# Mutating an antibody against a bacterial YjbQ family protein

The target was a bacterial YjbQ family protein: MTILESFNVKTRAKDEWVAVTREVESIVSRSGVREGICVVFVPHTTAAVTINENADPDVPRDVLFALDSISPDRREFRHGEGNSAAHTKTALVGPSLTVIVTGGRLLLGTWQGIWFNEYDGPRTRHVHVRVLGE

Starting antibody Fv, each chain numbered sequentially: VH: EVQLVESGGGLVKPGGSLKLSCAASGFTLKKFAMSWVRQTPEKRLEWVAMIMIGGDMEYYPDSVKGRFTISRDNAKNTLYLQMSSLRSEDTAMYYCARVRKKKGFDYWGQGTLVTVSA VL: DIQMTQSPASQSASLGESVTITCLASQTVFSDLAWYQQKPGKSPQLLIYAASKLADGVPSRFSGSGSGTKFSFKISSLQAEDFVSYYCQQQAYLPLTFGGGTKLEIK

Co-folded model of the target and the binder:
Amino acid sequence: MTILESFNVKTRAKDEWVAVTREVESIVSRSGVREGICVVFVPHTTAAVTINENADPDVPRDVLFALDSISPDRREFRHGEGNSAAHTKTALVGPSLTVIVTGGRLLLGTWQGIWFNEYDGPRTRHVHVRVLGE
Amino acid sequence: EVQLVESGGGLVKPGGSLKLSCAASGFTLKKFAMSWVRQTPEKRLEWVAMIMIGGDMEYYPDSVKGRFTISRDNAKNTLYLQMSSLRSEDTAMYYCARVRKKKGFDYWGQGTLVTVSA
Amino acid sequence: DIQMTQSPASQSASLGESVTITCLASQTVFSDLAWYQQKPGKSPQLLIYAASKLADGVPSRFSGSGSGTKFSFKISSLQAEDFVSYYCQQQAYLPLTFGGGTKLEIK
Repeated sequence: MTILESFNVKTRAKDEWVAVTREVESIVSRSGVREGICVVFVPHTTAAVTINENADPDVPRDVLFALDSISPDRREFRHGEGNSAAHTKTALVGPSLTVIVTGGRLLLGTWQGIWFNEYDGPRTRHVHVRVLGE
Repeated sequence: EVQLVESGGGLVKPGGSLKLSCAASGFTLKKFAMSWVRQTPEKRLEWVAMIMIGGDMEYYPDSVKGRFTISRDNAKNTLYLQMSSLRSEDTAMYYCARVRKKKGFDYWGQGTLVTVSA
Repeated sequence: DIQMTQSPASQSASLGESVTITCLASQTVFSDLAWYQQKPGKSPQLLIYAASKLADGVPSRFSGSGSGTKFSFKISSLQAEDFVSYYCQQQAYLPLTFGGGTKLEIK
């Protein structure tokens, strides 16, 4: 079995993580897939997706702070839009996740959530989810 | 000072419903994952619900899934457990607890008793 | 689901002695294990988190060790207030599960 669904994320800040675990779990549930894989894909060059802690809001805050230290704006950048720091953060994090589906659910540790990463917001962004059954 | 105070317990017949409340003070509820844990008359501790900070994702064990709903009202700093289709095996002391990934359940309320009896 | 097998279910000991309580997980929980104390008529209280780290204000006579599937909780130099119940809890995977408890009784 295979299902492709999509949803939008409305972001409200330049740098922001938005929890999307509920949306992805809902798609897995509607797919009827019990055993398989789930691919989460962000079709953007200045936004990404990651799995990280879902129990302490300081974790997203601290990761965003650390990414700004790694990838600040630099006057040497030549990209006309002036957002190369966001492109770099996206390249470092990556645009997709693969998550195991078992028992009809995502196989996540207790403290893992799926986070949409905005690096050049605010914007309305898109996420694609493909669920592949065994 | 962190405090959690449960209320709403009582005697209910099988098939009935109750809504438990947990008033939080000394911290901002929306900044923490929160959980309900029950203790049976046999003194077993059973986890029954958890709500995460990201998008308020809710989790339940199979024994209560579909019958119990955890929720919170961040404006009132209050956690809830809506219980329905109650069974005699749901008889327990119900505690709310604050959840910390690296520090376990670091604060618990004093509990509210739910008795399900014909 | 991860089953937590806690032993012993009860233990008698004298003041000043040491006791060890164990929890066995049916699959690895890494170091994501907590220990709780519960006095009669009271709610559980966190003693140890991350298998071995003492919660704030917990006396140093309490200790925890282990990782993976085998965990130990030790009380050195037992005091009168320690003769109560103790529970382990794994937090690695949902559903969260507790051990069956250990009641510590004075000889």

Every structure and every effect on binding described here was predicted by computation, not measured.

## Round 1: heavy K31->N

Heavy K31, in CDR-H1, rested against target P57. With asparagine there, predicted affinity was lower, and the starting design remained the reference. Asparagine still touched P57, so the contacts did not explain the loss.

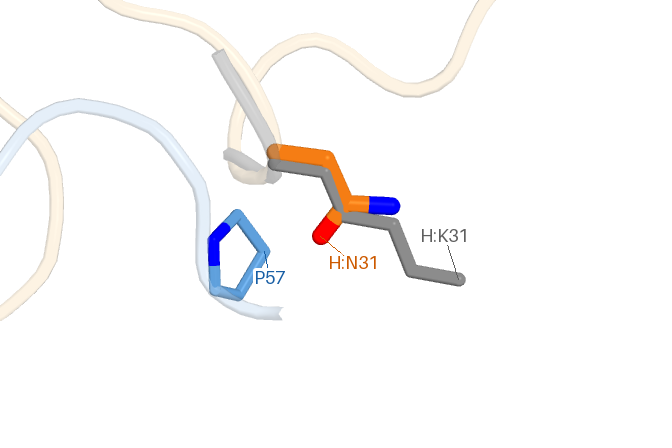
Heavy K31->N beside target P57, with the old side chain gray, the new one orange and target residues blue. Here and below, any dashes link polar atoms that lie close in one sampled model; the text goes by what most predictions agree on, which may be fewer bonds.

## Round 2: light Q91->H

Light Q91, in CDR-L3, hydrogen-bonded through its backbone to target T110 and W111 and lay against W111. Histidine was predicted to be severely damaging. The complex could not be modelled reliably; perhaps a rigid ring fitted poorly where flexible glutamine had met the tryptophan.

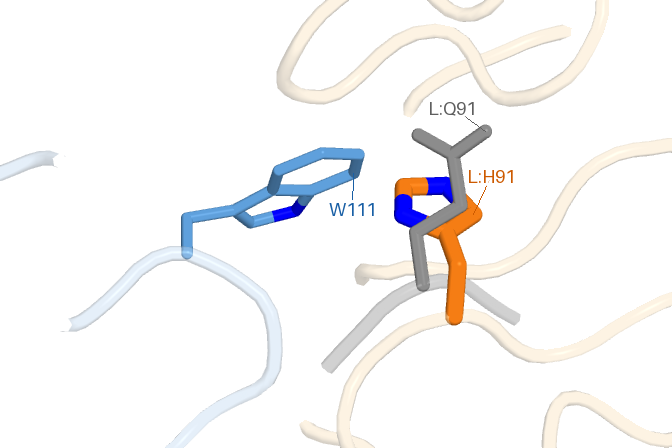
Light Q91->H beside target W111.

## Round 3: heavy Y59->L + light L94->F

Heavy Y59, in CDR-H2, grazed target T21, while light L94, in CDR-L3, touched target T110 and bonded to it through its backbone. The double mutant was less likely to bind, by the model.

Phenylalanine reached target T110 and W111 but lacked the hydrogen bond, and leucine found no stable partner. Heavy D56 and M57 also lost contacts with target R22. Either mutation could have been responsible.

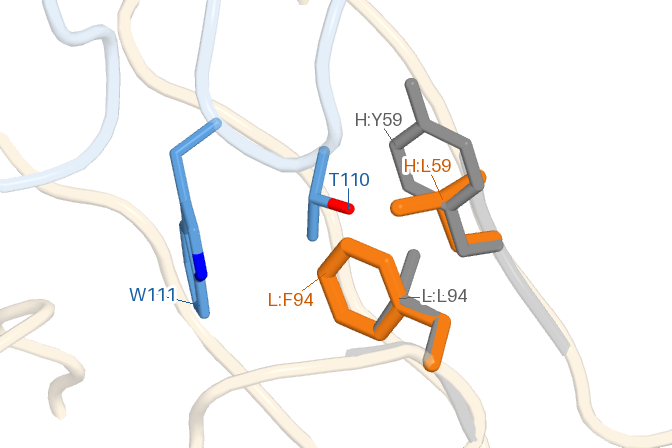
Light L94->F + heavy Y59->L with target T110 and W111, the old binder overlaid on the new pose.

## Round 4: heavy I53->V + light Y93->F

Heavy I53, in CDR-H2, sat among target N54, A55, P57 and W115, pairing backbones with N54. Light Y93 touched target G109 and made a backbone hydrogen bond to T110. Together the mutations lowered predicted affinity.

Both bonds survived, and phenylalanine added target L107. Valine gained target D56 but no longer packed against N54 or W115, and heavy G55 lost its bond to target R22. Those losses may have mattered, though neither mutation was tested alone.

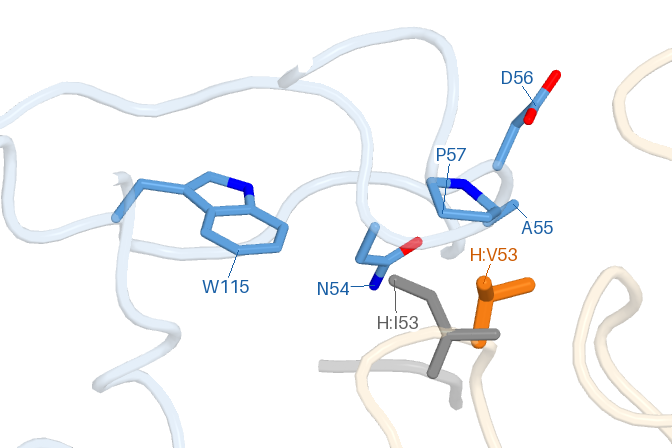
Heavy I53->V among target N54, A55, D56, P57 and W115.

## Round 5: heavy M57->Y + heavy Y59->L

In CDR-H2, heavy M57 leaned on R22 and E25 of a target helix, with heavy Y59 just reaching T21. The pair was predicted to be damaging.

The new tyrosine exchanged target E25 for T21, and leucine again made no lasting contact. Sharing Y59->L with round 3 cast suspicion on that mutation without proving it harmful.

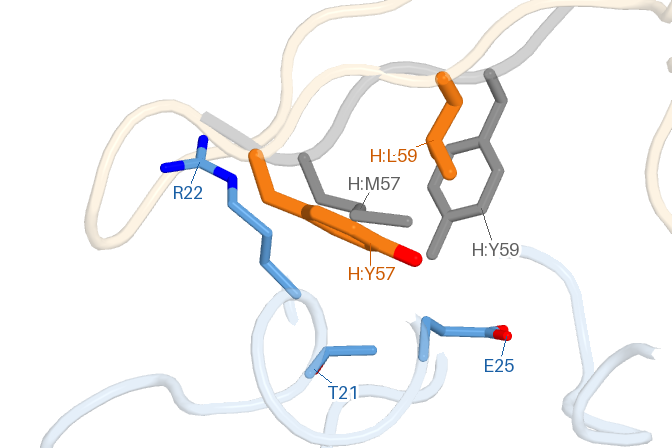
Heavy M57->Y + Y59->L near target T21, R22 and E25.

## Round 6: light A92->G + light L96->F

The backbone of light A92 hydrogen-bonded to target T110, which light L96 only brushed. By the model, the mutant was far less likely to bind, and its placement was uncertain. Glycine may have loosened CDR-L3, or phenylalanine may have crowded it.

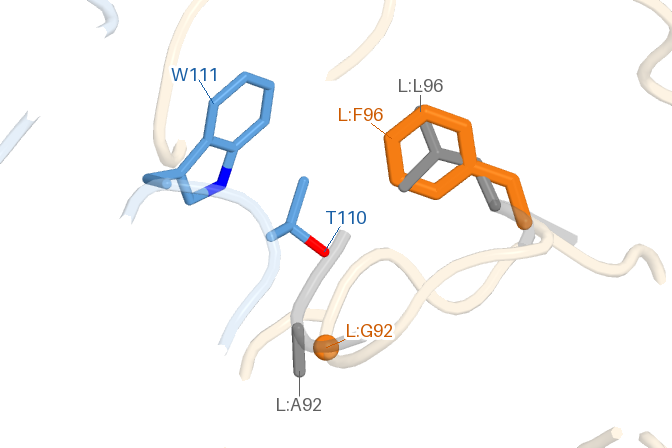
Light A92->G + L96->F near target T110 and W111.

## Round 7: light L94->R

Light L94 lay against target T110 but could hydrogen-bond only through its backbone. Predicted affinity was higher with arginine, and this design became the reference.

Arginine kept the packing and bonded to the T110 backbone with its side chain, while heavy M52 gained contact with target A55. A long hydrogen-bond donor probably suited the accessible backbone of this target loop.

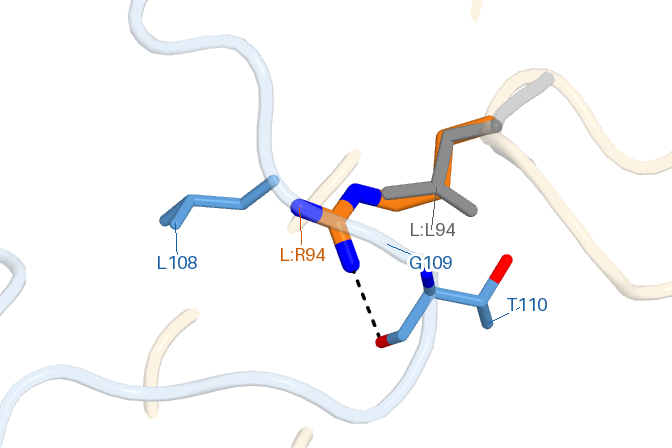
Light L94->R beside target L108, G109 and T110.

## Round 8: light R94->Q

Glutamine replaced light R94, the arginine bonded to the backbone of target T110. It was predicted to be damaging, so arginine stayed. Glutamine touched T110 without forming the bond, suggesting that polarity alone could not replace arginine's reach or charge.

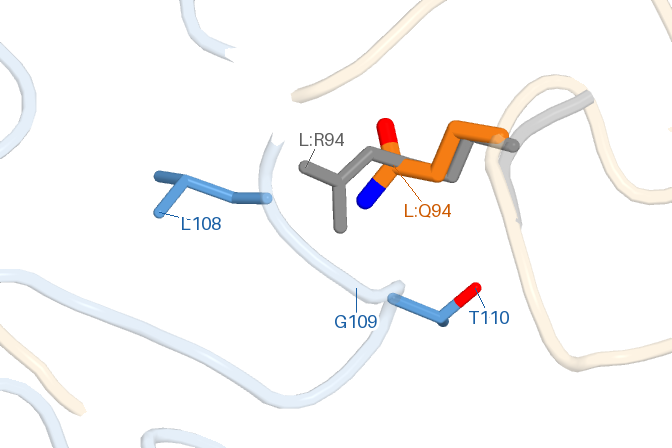
Light R94->Q beside target L108, G109 and T110.

## Round 9: heavy G54->K

Heavy G54, in CDR-H2, made only glancing contact with target A19, N54 and W115. Lysine left predicted affinity much lower.

It settled against target P57, which heavy K31 lost. Heavy I53 and M57 stopped packing against target N54 and R22, respectively, and a new salt bridge from light D1 to target R105 did not compensate. Lysine was probably too large to fit without disturbing its neighbors.

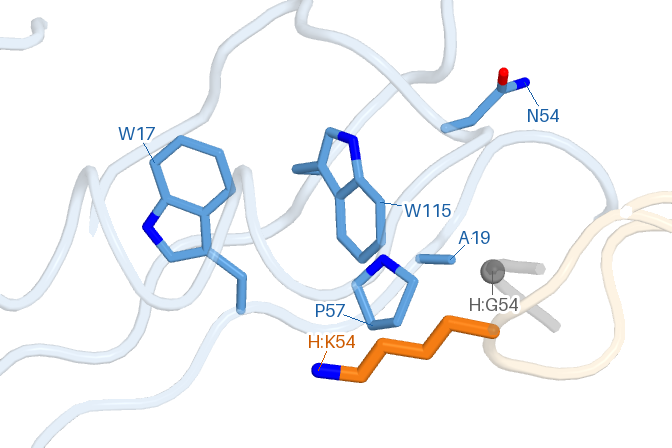
Heavy G54->K with target W17, A19, N54, P57 and W115.

## Round 10: heavy M52->R + heavy K101->P

Heavy M52 touched target N54 and A55. Heavy K101, in CDR-H3, lay along target E53 and W111, forming a salt bridge with E53. This combination was much less likely to bind, by the model.

Arginine retained only N54, while proline met A55 and W111 without the salt bridge. Heavy G55 also lost its bond to target R22. Burying a charge at heavy 52 could have been costly, but this round could not separate the mutations.

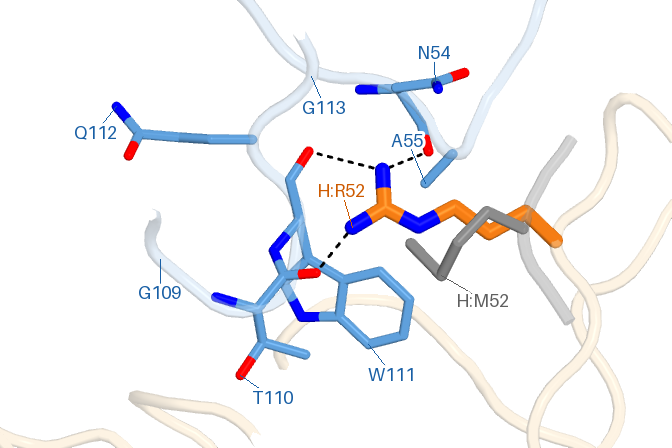
Heavy M52->R with target N54, A55 and G109 through G113.

## Round 11: heavy M57->L + heavy K101->P

Heavy M57 rested on target R22, and heavy K101 still held its salt bridge to target E53. Leucine and proline together were predicted to be tolerated, with little change, and the reference stayed.

Leucine touched target T21 and R22; proline touched E53, A55 and W111. Heavy M50 and K102 also closed on W111, so packing may have offset the lost salt bridge. This made M52->R the likelier culprit in round 10.

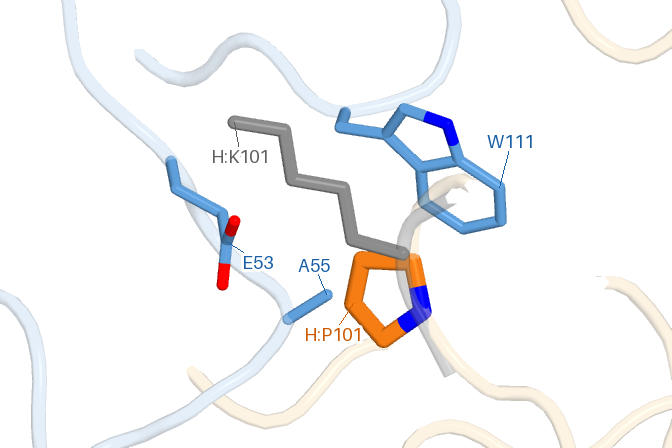
Heavy K101->P beside target E53, A55 and W111.

## Round 12: heavy K101->Y

Tyrosine took the place of heavy K101 against target E53 and W111. Predicted affinity fell. The ring touched both residues but made no salt bridge. Since proline had also lacked one, tyrosine's bulk or shape probably contributed.

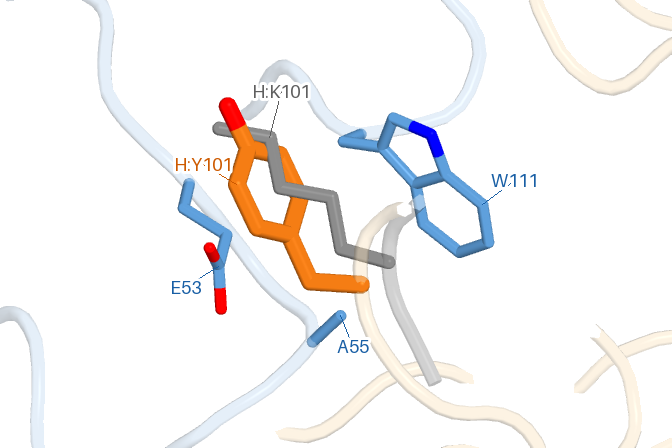
Heavy K101->Y beside target E53, A55 and W111.

## Round 13: heavy I53->T + heavy G55->Q

In the reference, heavy I53 contacted target N54 through P57 and W115, while heavy G55 offered only a backbone bond to target R22. The mutations were predicted to be advantageous, and both joined light R94 in the reference.

Threonine paired backbones with target N54, and its hydroxyl bonded to the backbones of N54 and D56. Glutamine bonded to the backbones of target A19, T21 and R22 and the side chain of E23, also packing against A19, V20 and R22. Satisfying these polar groups probably drove the gain, though the credit could not be divided.

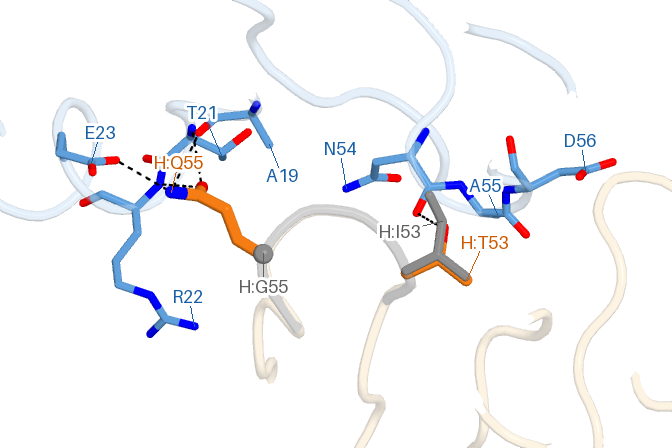
Heavy I53->T + G55->Q with target A19, T21, R22, E23, N54, A55 and D56.

## Round 14: heavy G54->A + heavy K101->P

Heavy G54 still skimmed target A19, N54 and W115, and heavy K101 met target E53 and W111. With alanine and proline, the design was more likely to bind, by the model, and became the reference.

Alanine nestled against N54 and W115 and paired backbones with N54, apparently fitting where lysine had not. Proline covered target E53, A55 and W111, while heavy M50 and light Q91 regained W111. The neutral result of round 11 hinted that alanine mattered more, but neither mutation was isolated.

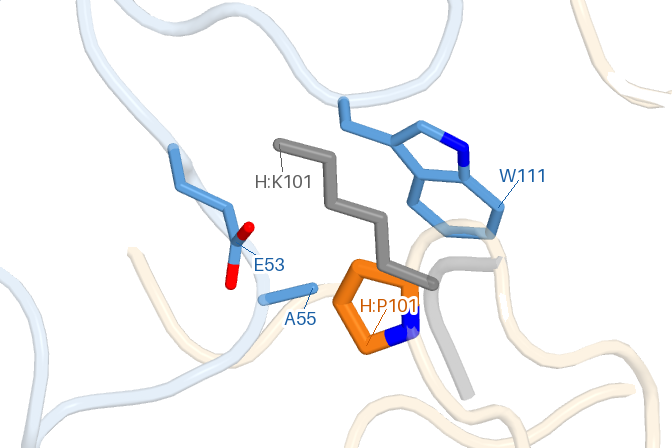
Heavy K101->P with target E53, A55 and W111.

## The final design and what the target wanted

The best design carried heavy I53->T + G54->A + G55->Q + K101->P and light L94->R. Its predicted affinity was far higher than at the start, and its interface was modelled with confidence.

Final sequence: VH: EVQLVESGGGLVKPGGSLKLSCAASGFTLKKFAMSWVRQTPEKRLEWVAMIMTAQDMEYYPDSVKGRFTISRDNAKNTLYLQMSSLRSEDTAMYYCARVRPKKGFDYWGQGTLVTVSA VL: DIQMTQSPASQSASLGESVTITCLASQTVFSDLAWYQQKPGKSPQLLIYAASKLADGVPSRFSGSGSGTKFSFKISSLQAEDFVSYYCQQQAYRPLTFGGGTKLEIK

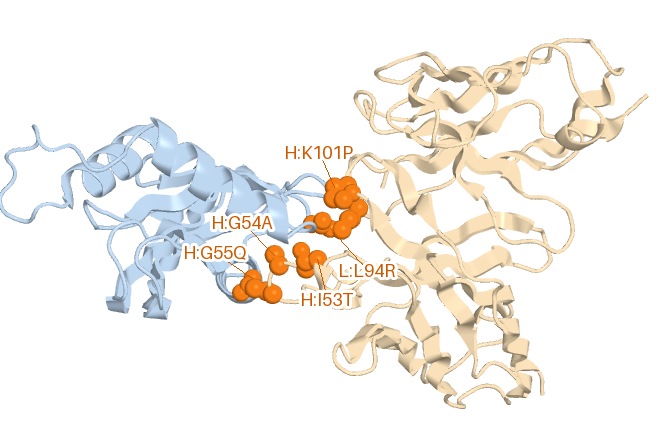
The final complex, with the target pale blue, the binder pale orange and the mutated side chains as orange spheres.

The predictions favored hydrogen bonds to the target's backbone: a small hydroxyl side chain at heavy 53 for target N54 and D56, a long amide at heavy 55 for the start of the helix around target T21, and arginine at light 94 for target T110. They also favored compact nonpolar packing, with alanine at heavy 54 against target W115, and heavy M50, M52, V99 and P101 around target W111. The salt bridge to target E53 appeared dispensable.

The predictions disfavored lysine at heavy 54 and histidine at light 91 strongly, and asparagine at heavy 31, tyrosine at heavy 101 and glutamine in place of light R94 less severely. Paired mutations gave less direct warnings against charging heavy 52, replacing heavy Y59 with leucine, and disturbing light A92 and L96 beside target T110.